# Reading the interface between a minibinder and LSm6

The target is U6 snRNA-associated Sm-like protein LSm6 from Pezizales: MSSPQPETSSAGDSKDPSTFLTQILNSPITIKLNSGAHYKGDLQSVDGFMNIALENAVEYPGGRKWGDVFIRGNNVLYISQD

The starting design is an 85-residue minibinder: SPFHPSEKDLARIKKVMDKHGLDGDKVIDAIMTGDESLSEKEMVRIRDALNDALDIAEAEGDKSLIRSIRYLFFLLIYIGYLKNN

The site has two neighbouring surfaces. One is a hydrophobic patch around target P17, F20, L21 and I24, flanked by target F49 and M50. The other runs from target G73 and N74 into the strand from L77 to Q81, with target K32 and N34 nearby. The binder approaches mainly through helices 3 and 4.

Every structure and binding effect described here is computed, with nothing measured. Each trial modifies the best design so far, called the incumbent, and is compared with it. Substitutions always refer to the binder.

## Binder positions 78 and 47

Trial 1 is R67E+Y78F. Binder R67 grazes target F49, while binder Y78 packs on target K15, D16, P17 and F20 and hydrogen-bonds to the backbone of the first two. The pair appears inconsequential for predicted binding, so the incumbent stays. Binder E67 still grazes target F49, and binder F78 keeps only target P17 and F20. This suggests that the ring's packing matters more than the hydrogen bonds.

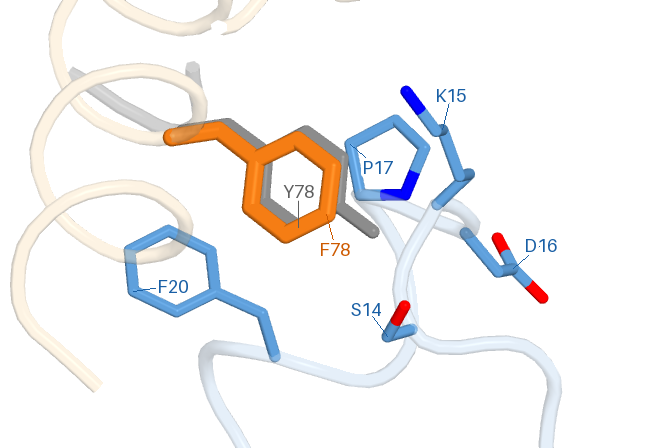
Y78F is shown with the old side chain in gray, the new one in orange, and target S14, K15, D16, P17 and F20 in blue. The close-ups each come from a single predicted structure, whose polar contacts are dashed; only those that persist from model to model count as bonds in the text.

Trial 2 is R47K+E58I+R70H. Binder R47 hydrogen-bonds to target N34 and the V76 backbone, and packs on target V76 and L77. Binder E58 skims target R72, and binder R70 lies on target F49 and M50, close to that same positive charge. Our model suggests that the set has little effect on recognition of the target, and it is not kept. Binder K47 bonds to the backbone of target V76 and L77, H70 retains target F49, and I58 makes no lasting contact. Lysine probably substitutes adequately because it too donates hydrogen bonds.

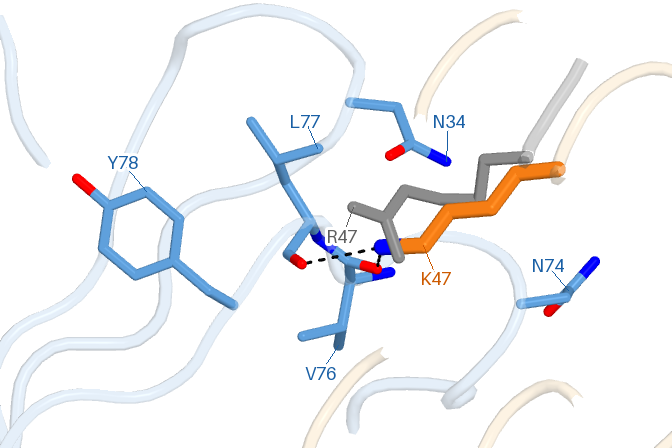
R47K is shown beside target N34, N74, V76 and L77.

## Helix 4 and the hydrophobic patch

Trial 3 is V44F+F74S. Binder V44 brushes target L77, and binder F74 rests on target P17, F20 and L21. In this variant, the binder's predicted hold on the target is weaker, and no reliable bound arrangement emerges. Serine may leave the hydrophobic patch uncovered, or phenylalanine may crowd position 44.

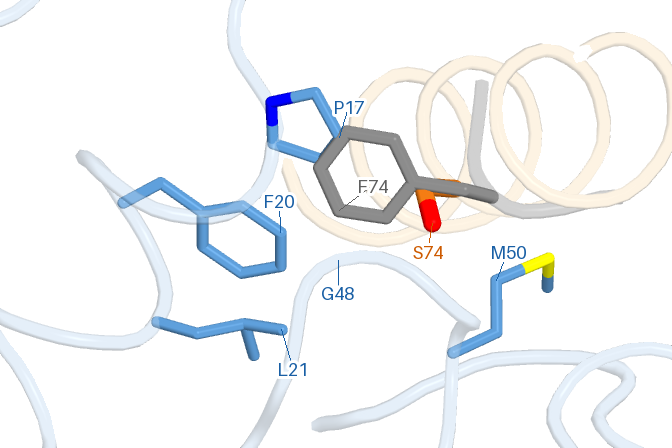
F74S is shown with target P17, F20, L21 and M50.

Consider trial 4, F3Y+F74L. Binder F3 has no steady contact with the target, and F74 covers the patch just described. Relative to the incumbent, predicted affinity is about the same, so neither substitution is kept. Binder Y3 also makes no steady contact, and L74 packs on target P17 and M50, while the salt bridge from binder E36 to target K15 disappears. Position 74 seems to accept a hydrophobic side chain without a ring.

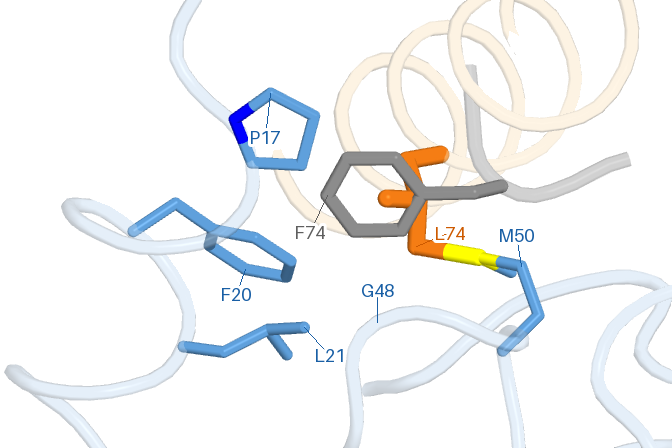
F74L is shown among target P17, F20, L21 and M50.

Trial 5 is L54N+Y78L. Binder L54 packs on target N74, and binder Y78 spans target K15 to F20. The combination appears detrimental to predicted binding, and the model cannot place the binder with confidence. Leucine may be a poor replacement for a broad, flat ring, though the lost hydrophobic surface at position 54 could also be responsible.

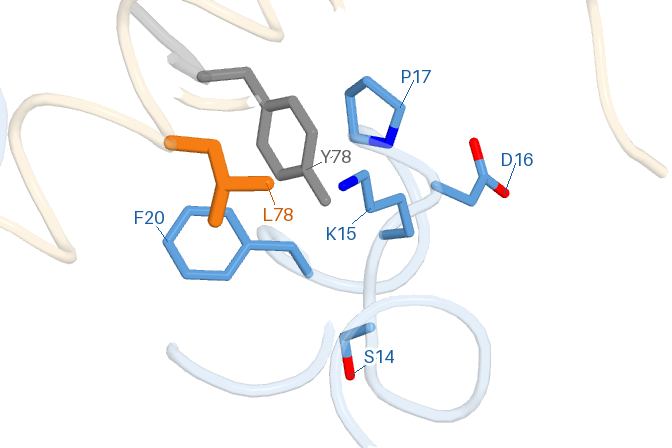
Y78L is shown against target K15, D16, P17 and F20.

Trial 6 is F73Y+Y78Q. Binder F73 leans on target N74, and binder Y78 again starts with its packing and backbone bonds. Our model suggests that the pair hinders recognition of the target, leaving the docking uncertain. Glutamine can form hydrogen bonds but offers target P17 and F20 little nonpolar surface, a plausible cause. The added hydroxyl at position 73 cannot be judged separately.

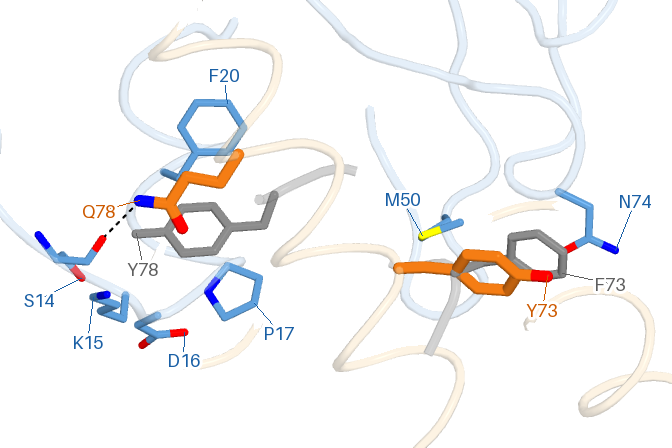
Y78Q and F73Y are shown with target K15, P17, F20 and N74.

Trial 7 is F73I+F74L, replacing the rings that touch target N74 and target P17, F20 and L21, respectively. In this variant, the binder's predicted hold is far stronger, and it becomes the incumbent. Binder I73 has no steady target contact, and L74 packs on target P17. Elsewhere, binder E40 now packs against and hydrogen-bonds to target Y78, while binder N51 loses a bond to target N74. Since F74L made little difference in trial 4, the gain may come from F73I or from the pairing. Smaller side chains might let the helices reseat, but the local contacts do not explain so large a gain.

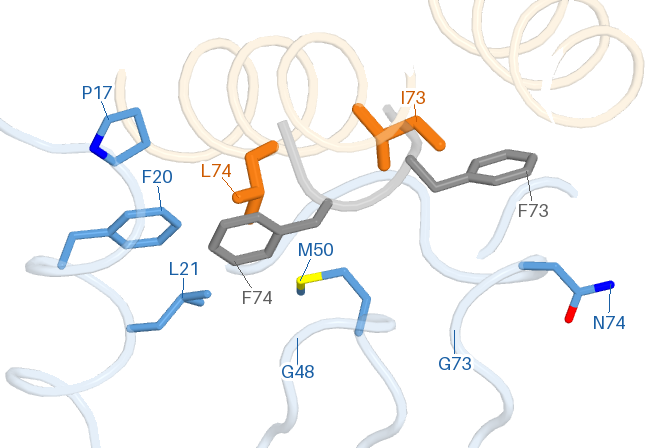
F74L and F73I are shown near target P17, F20, M50, G73 and N74.

## Along the target strand

Consider trial 8, M43I+V44Y+L75V. Binder M43 grazes target L77 and Y78, V44 now packs on target N34 and L77, and L75 touches target P17. Predicted affinity is greatly lowered, with no trustworthy model of the complex. As in trial 3, a ring at position 44 may be too bulky. Isoleucine and valine also branch close to the backbone, which suits helices less well.

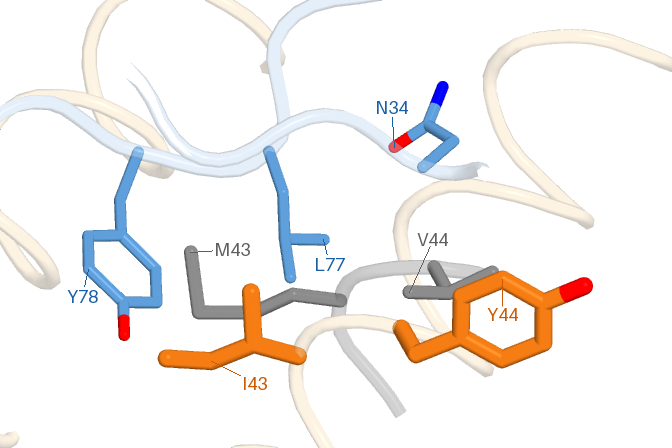
V44Y and M43I are shown facing target N34, L77 and Y78.

Trial 9 is R47V+R70Q+I77L. In the incumbent, binder R47 bonds to the backbone of target G73 and V76, R70 packs on target F49, and I77 touches target M50 and Y78. The set appears highly detrimental to predicted binding. Binder V47 merely packs on target N34, Q70 skims target F49 and M50, and the new leucine meets target F20, V76, Y78 and I79. Binder E40 lets go of target Y78. Valine's side chain cannot hydrogen-bond, which may cost more than the leucine's packing returns.

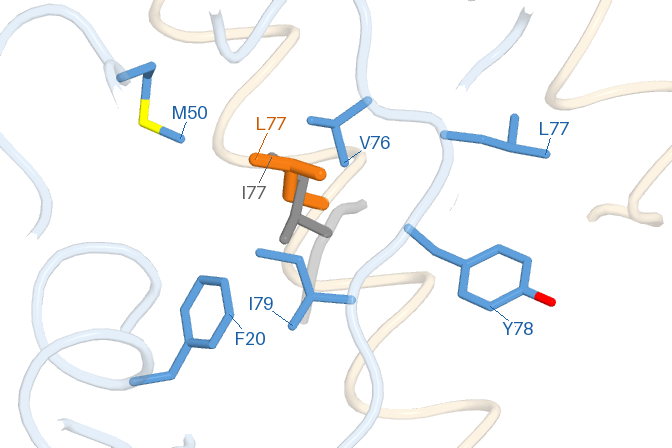
I77L is shown among target F20, M50, V76, Y78 and I79.

Trial 10 is E40F+R47F+G80F. Binder E40 forms a salt bridge with target K32 and contacts target Y78, R47 bonds to the target backbone, and G80 lies just within reach of target Y78 and I79. Our model suggests that these substitutions severely hinder recognition, and it finds no convincing placement. They remove polar partners and add bulk where glycine leaves room, and either change could disrupt the fit.

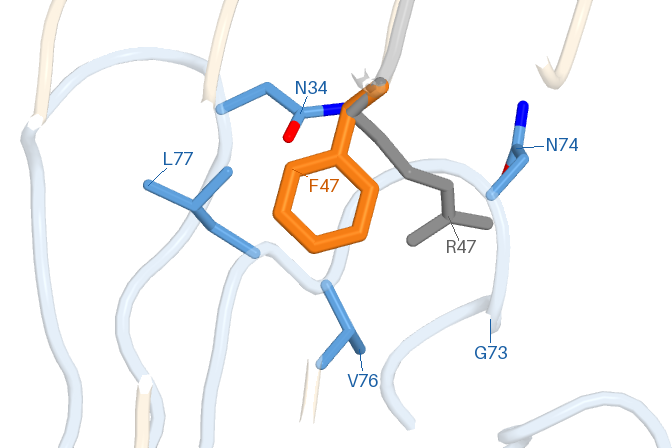
R47F is shown with the variant laid onto the earlier design's pose, beside target N34, G73, N74 and V76.

Trial 11 is D48L+Y81M. Binder D48 brushes target N34, while binder Y81 packs on target F20 and I24 and hydrogen-bonds to target Q81. In this variant, the predicted hold is much weaker and the bound geometry is unresolved. Tyrosine can serve both a hydrophobic patch and its polar rim, which methionine probably cannot, although D48L may share the cost.

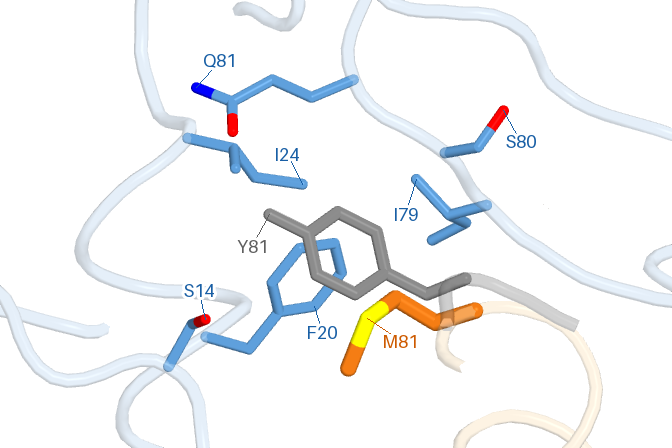
Y81M is shown with target F20, I24 and Q81.

Consider trial 12, E42R+N85E. Binder E42 has no steady target contact, and the terminal N85 packs on target S80 and bonds to the target Q81 backbone. Predicted affinity is raised, and both substitutions enter the incumbent. Neither new residue touches the target consistently, so contacts do not account for the gain. The terminal interactions seem dispensable.

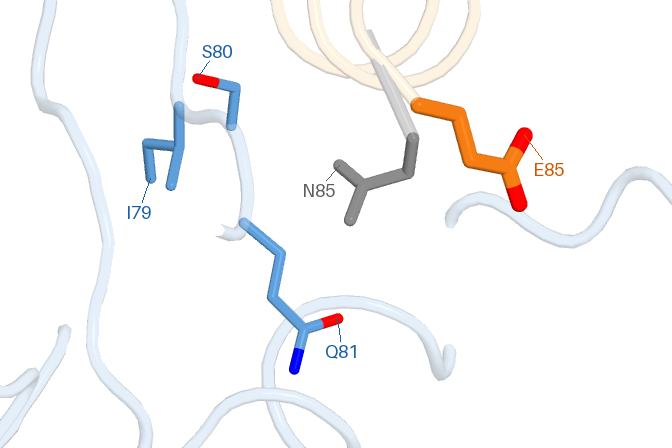
N85E is shown near target I79, S80 and Q81.

## Where the two surfaces meet

Trial 13 is R47H+Y78I. Binder R47 bonds to the backbone of target G73 and V76. Binder Y78 bonds to that of target S14 and D16 and packs from target K15 to F20. The pair appears strongly detrimental to predicted binding. Binder H47 shifts to target N34 and L77, bonding to the latter's backbone, and I78 keeps only target P17 and F20. Phenylalanine kept those same partners in trial 1 without a penalty, so the cause may be isoleucine's shape or the displaced hydrogen bonding at position 47.

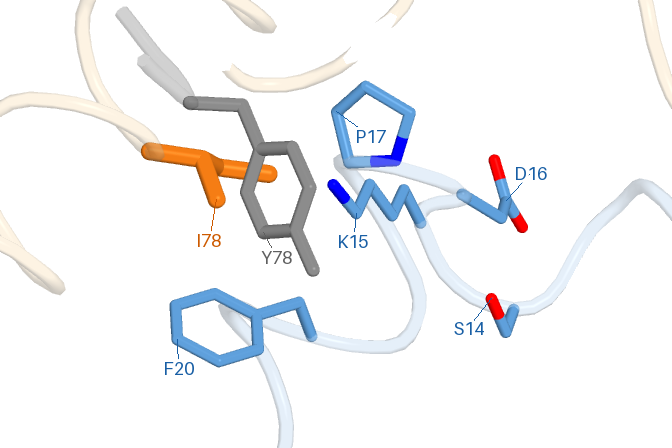
Y78I is shown against target S14, K15, D16, P17 and F20.

Trial 14 is R47N+I73F+L76V. Binder R47 holds the same backbone bonds and packs on target N74, while binder I73 and L76 lack steady target contacts. Our model suggests that the set enhances recognition, and it becomes the incumbent. Binder N47 hydrogen-bonds to target N34 and the backbone of target N74 and V76, and packs on target L77. Binder F73 returns to target N74, binder N51 regains its bond there, and the new valine grazes target L77. A compact amide that both donates and accepts hydrogen bonds plausibly suits this site, though its contribution is not isolated. Isoleucine at 73 is evidently not essential to a favorable prediction.

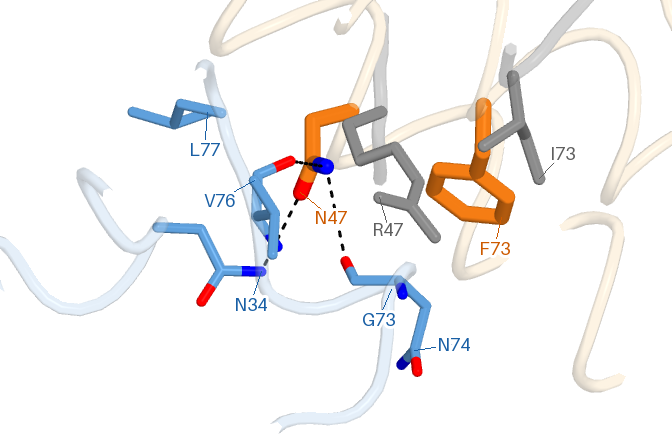
R47N and I73F are shown with target N34, G73, N74, V76 and L77.

Trial 15 is E40T+L74N+Y78W. Binder E40 pairs with target K32 and packs on target Y78, L74 touches target P17 and M50, and binder Y78 covers target K15, P17 and F20. In this variant, the predicted hold is far weaker. Binder T40 loses the salt bridge, and the new asparagine leaves target P17, keeping target M50 and bonding to the target G48 backbone. Binder W78 retains tyrosine's partners. The lost charge pair and a polar residue on the hydrophobic patch are likely causes, but tryptophan's bulk may also matter.

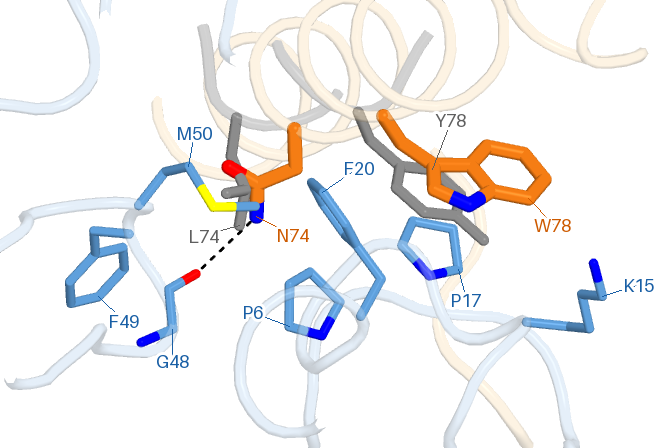
Y78W and L74N are shown with target K15, P17, F20, G48 and M50.

Consider trial 16, E36R+I77T. Binder E36 only grazes target K15, and binder I77 packs on target V76 and I79. Predicted affinity is sharply lowered. Binder R36 makes no steady contact, and T77 sits against target M50, Y78 and I79. Binder N47 loses its hold on target N74 and L77, and binder Y81 leaves target I24. A smaller, polar residue at 77 may unsettle both surfaces, and arginine may be repelled by target K15.

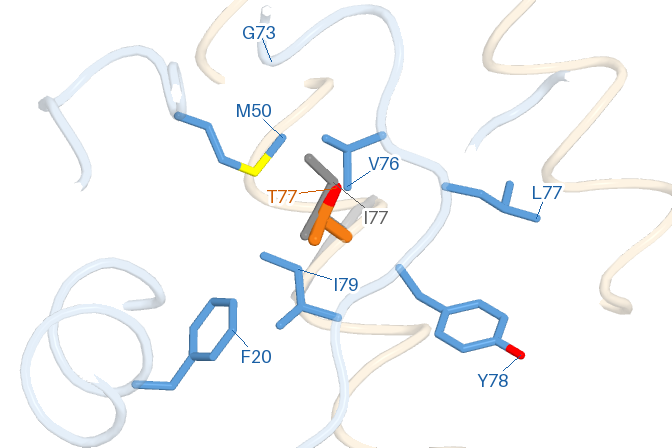
I77T is shown among target M50, V76, Y78 and I79.

## What LSm6 asks of a binder

The best design comes from trial 14 and carries E42R+R47N+F74L+L76V+N85E relative to the start. It is predicted to bind far better than the starting design, with a confidently modelled interface.

Its sequence is: SPFHPSEKDLARIKKVMDKHGLDGDKVIDAIMTGDESLSEKRMVRINDALNDALDIAEAEGDKSLIRSIRYLFLLVIYIGYLKNE

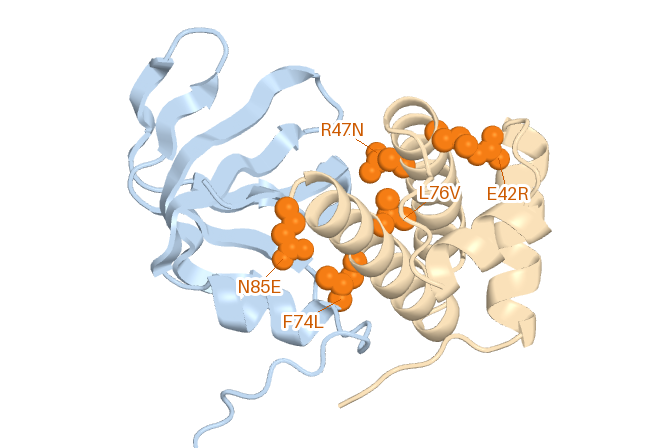
The final complex is shown with the target in pale blue, the binder in pale orange, and side chains that differ from the start as orange spheres.

Because substitutions came in groups, preferences at single positions remain inferences. On helix 4, the predictions favor hydrophobic cover for target P17, F20 and I24: leucine at binder position 74, tyrosine or phenylalanine at 78, and tyrosine at 81. They also favor isoleucine at 77, against target V76 and I79.

On helix 3, they favor a hydrogen-bond donor at 47 that reaches the target V76 backbone, with asparagine in the best design. That design also keeps binder N51 bonded to target N74, glutamate at 40 opposite target K32, and a small valine at 44.

The predictions argue against polar residues at binder positions 74 and 77, non-aromatic residues at 78, rings at 44, and hydrophobic replacements at 40 or 47.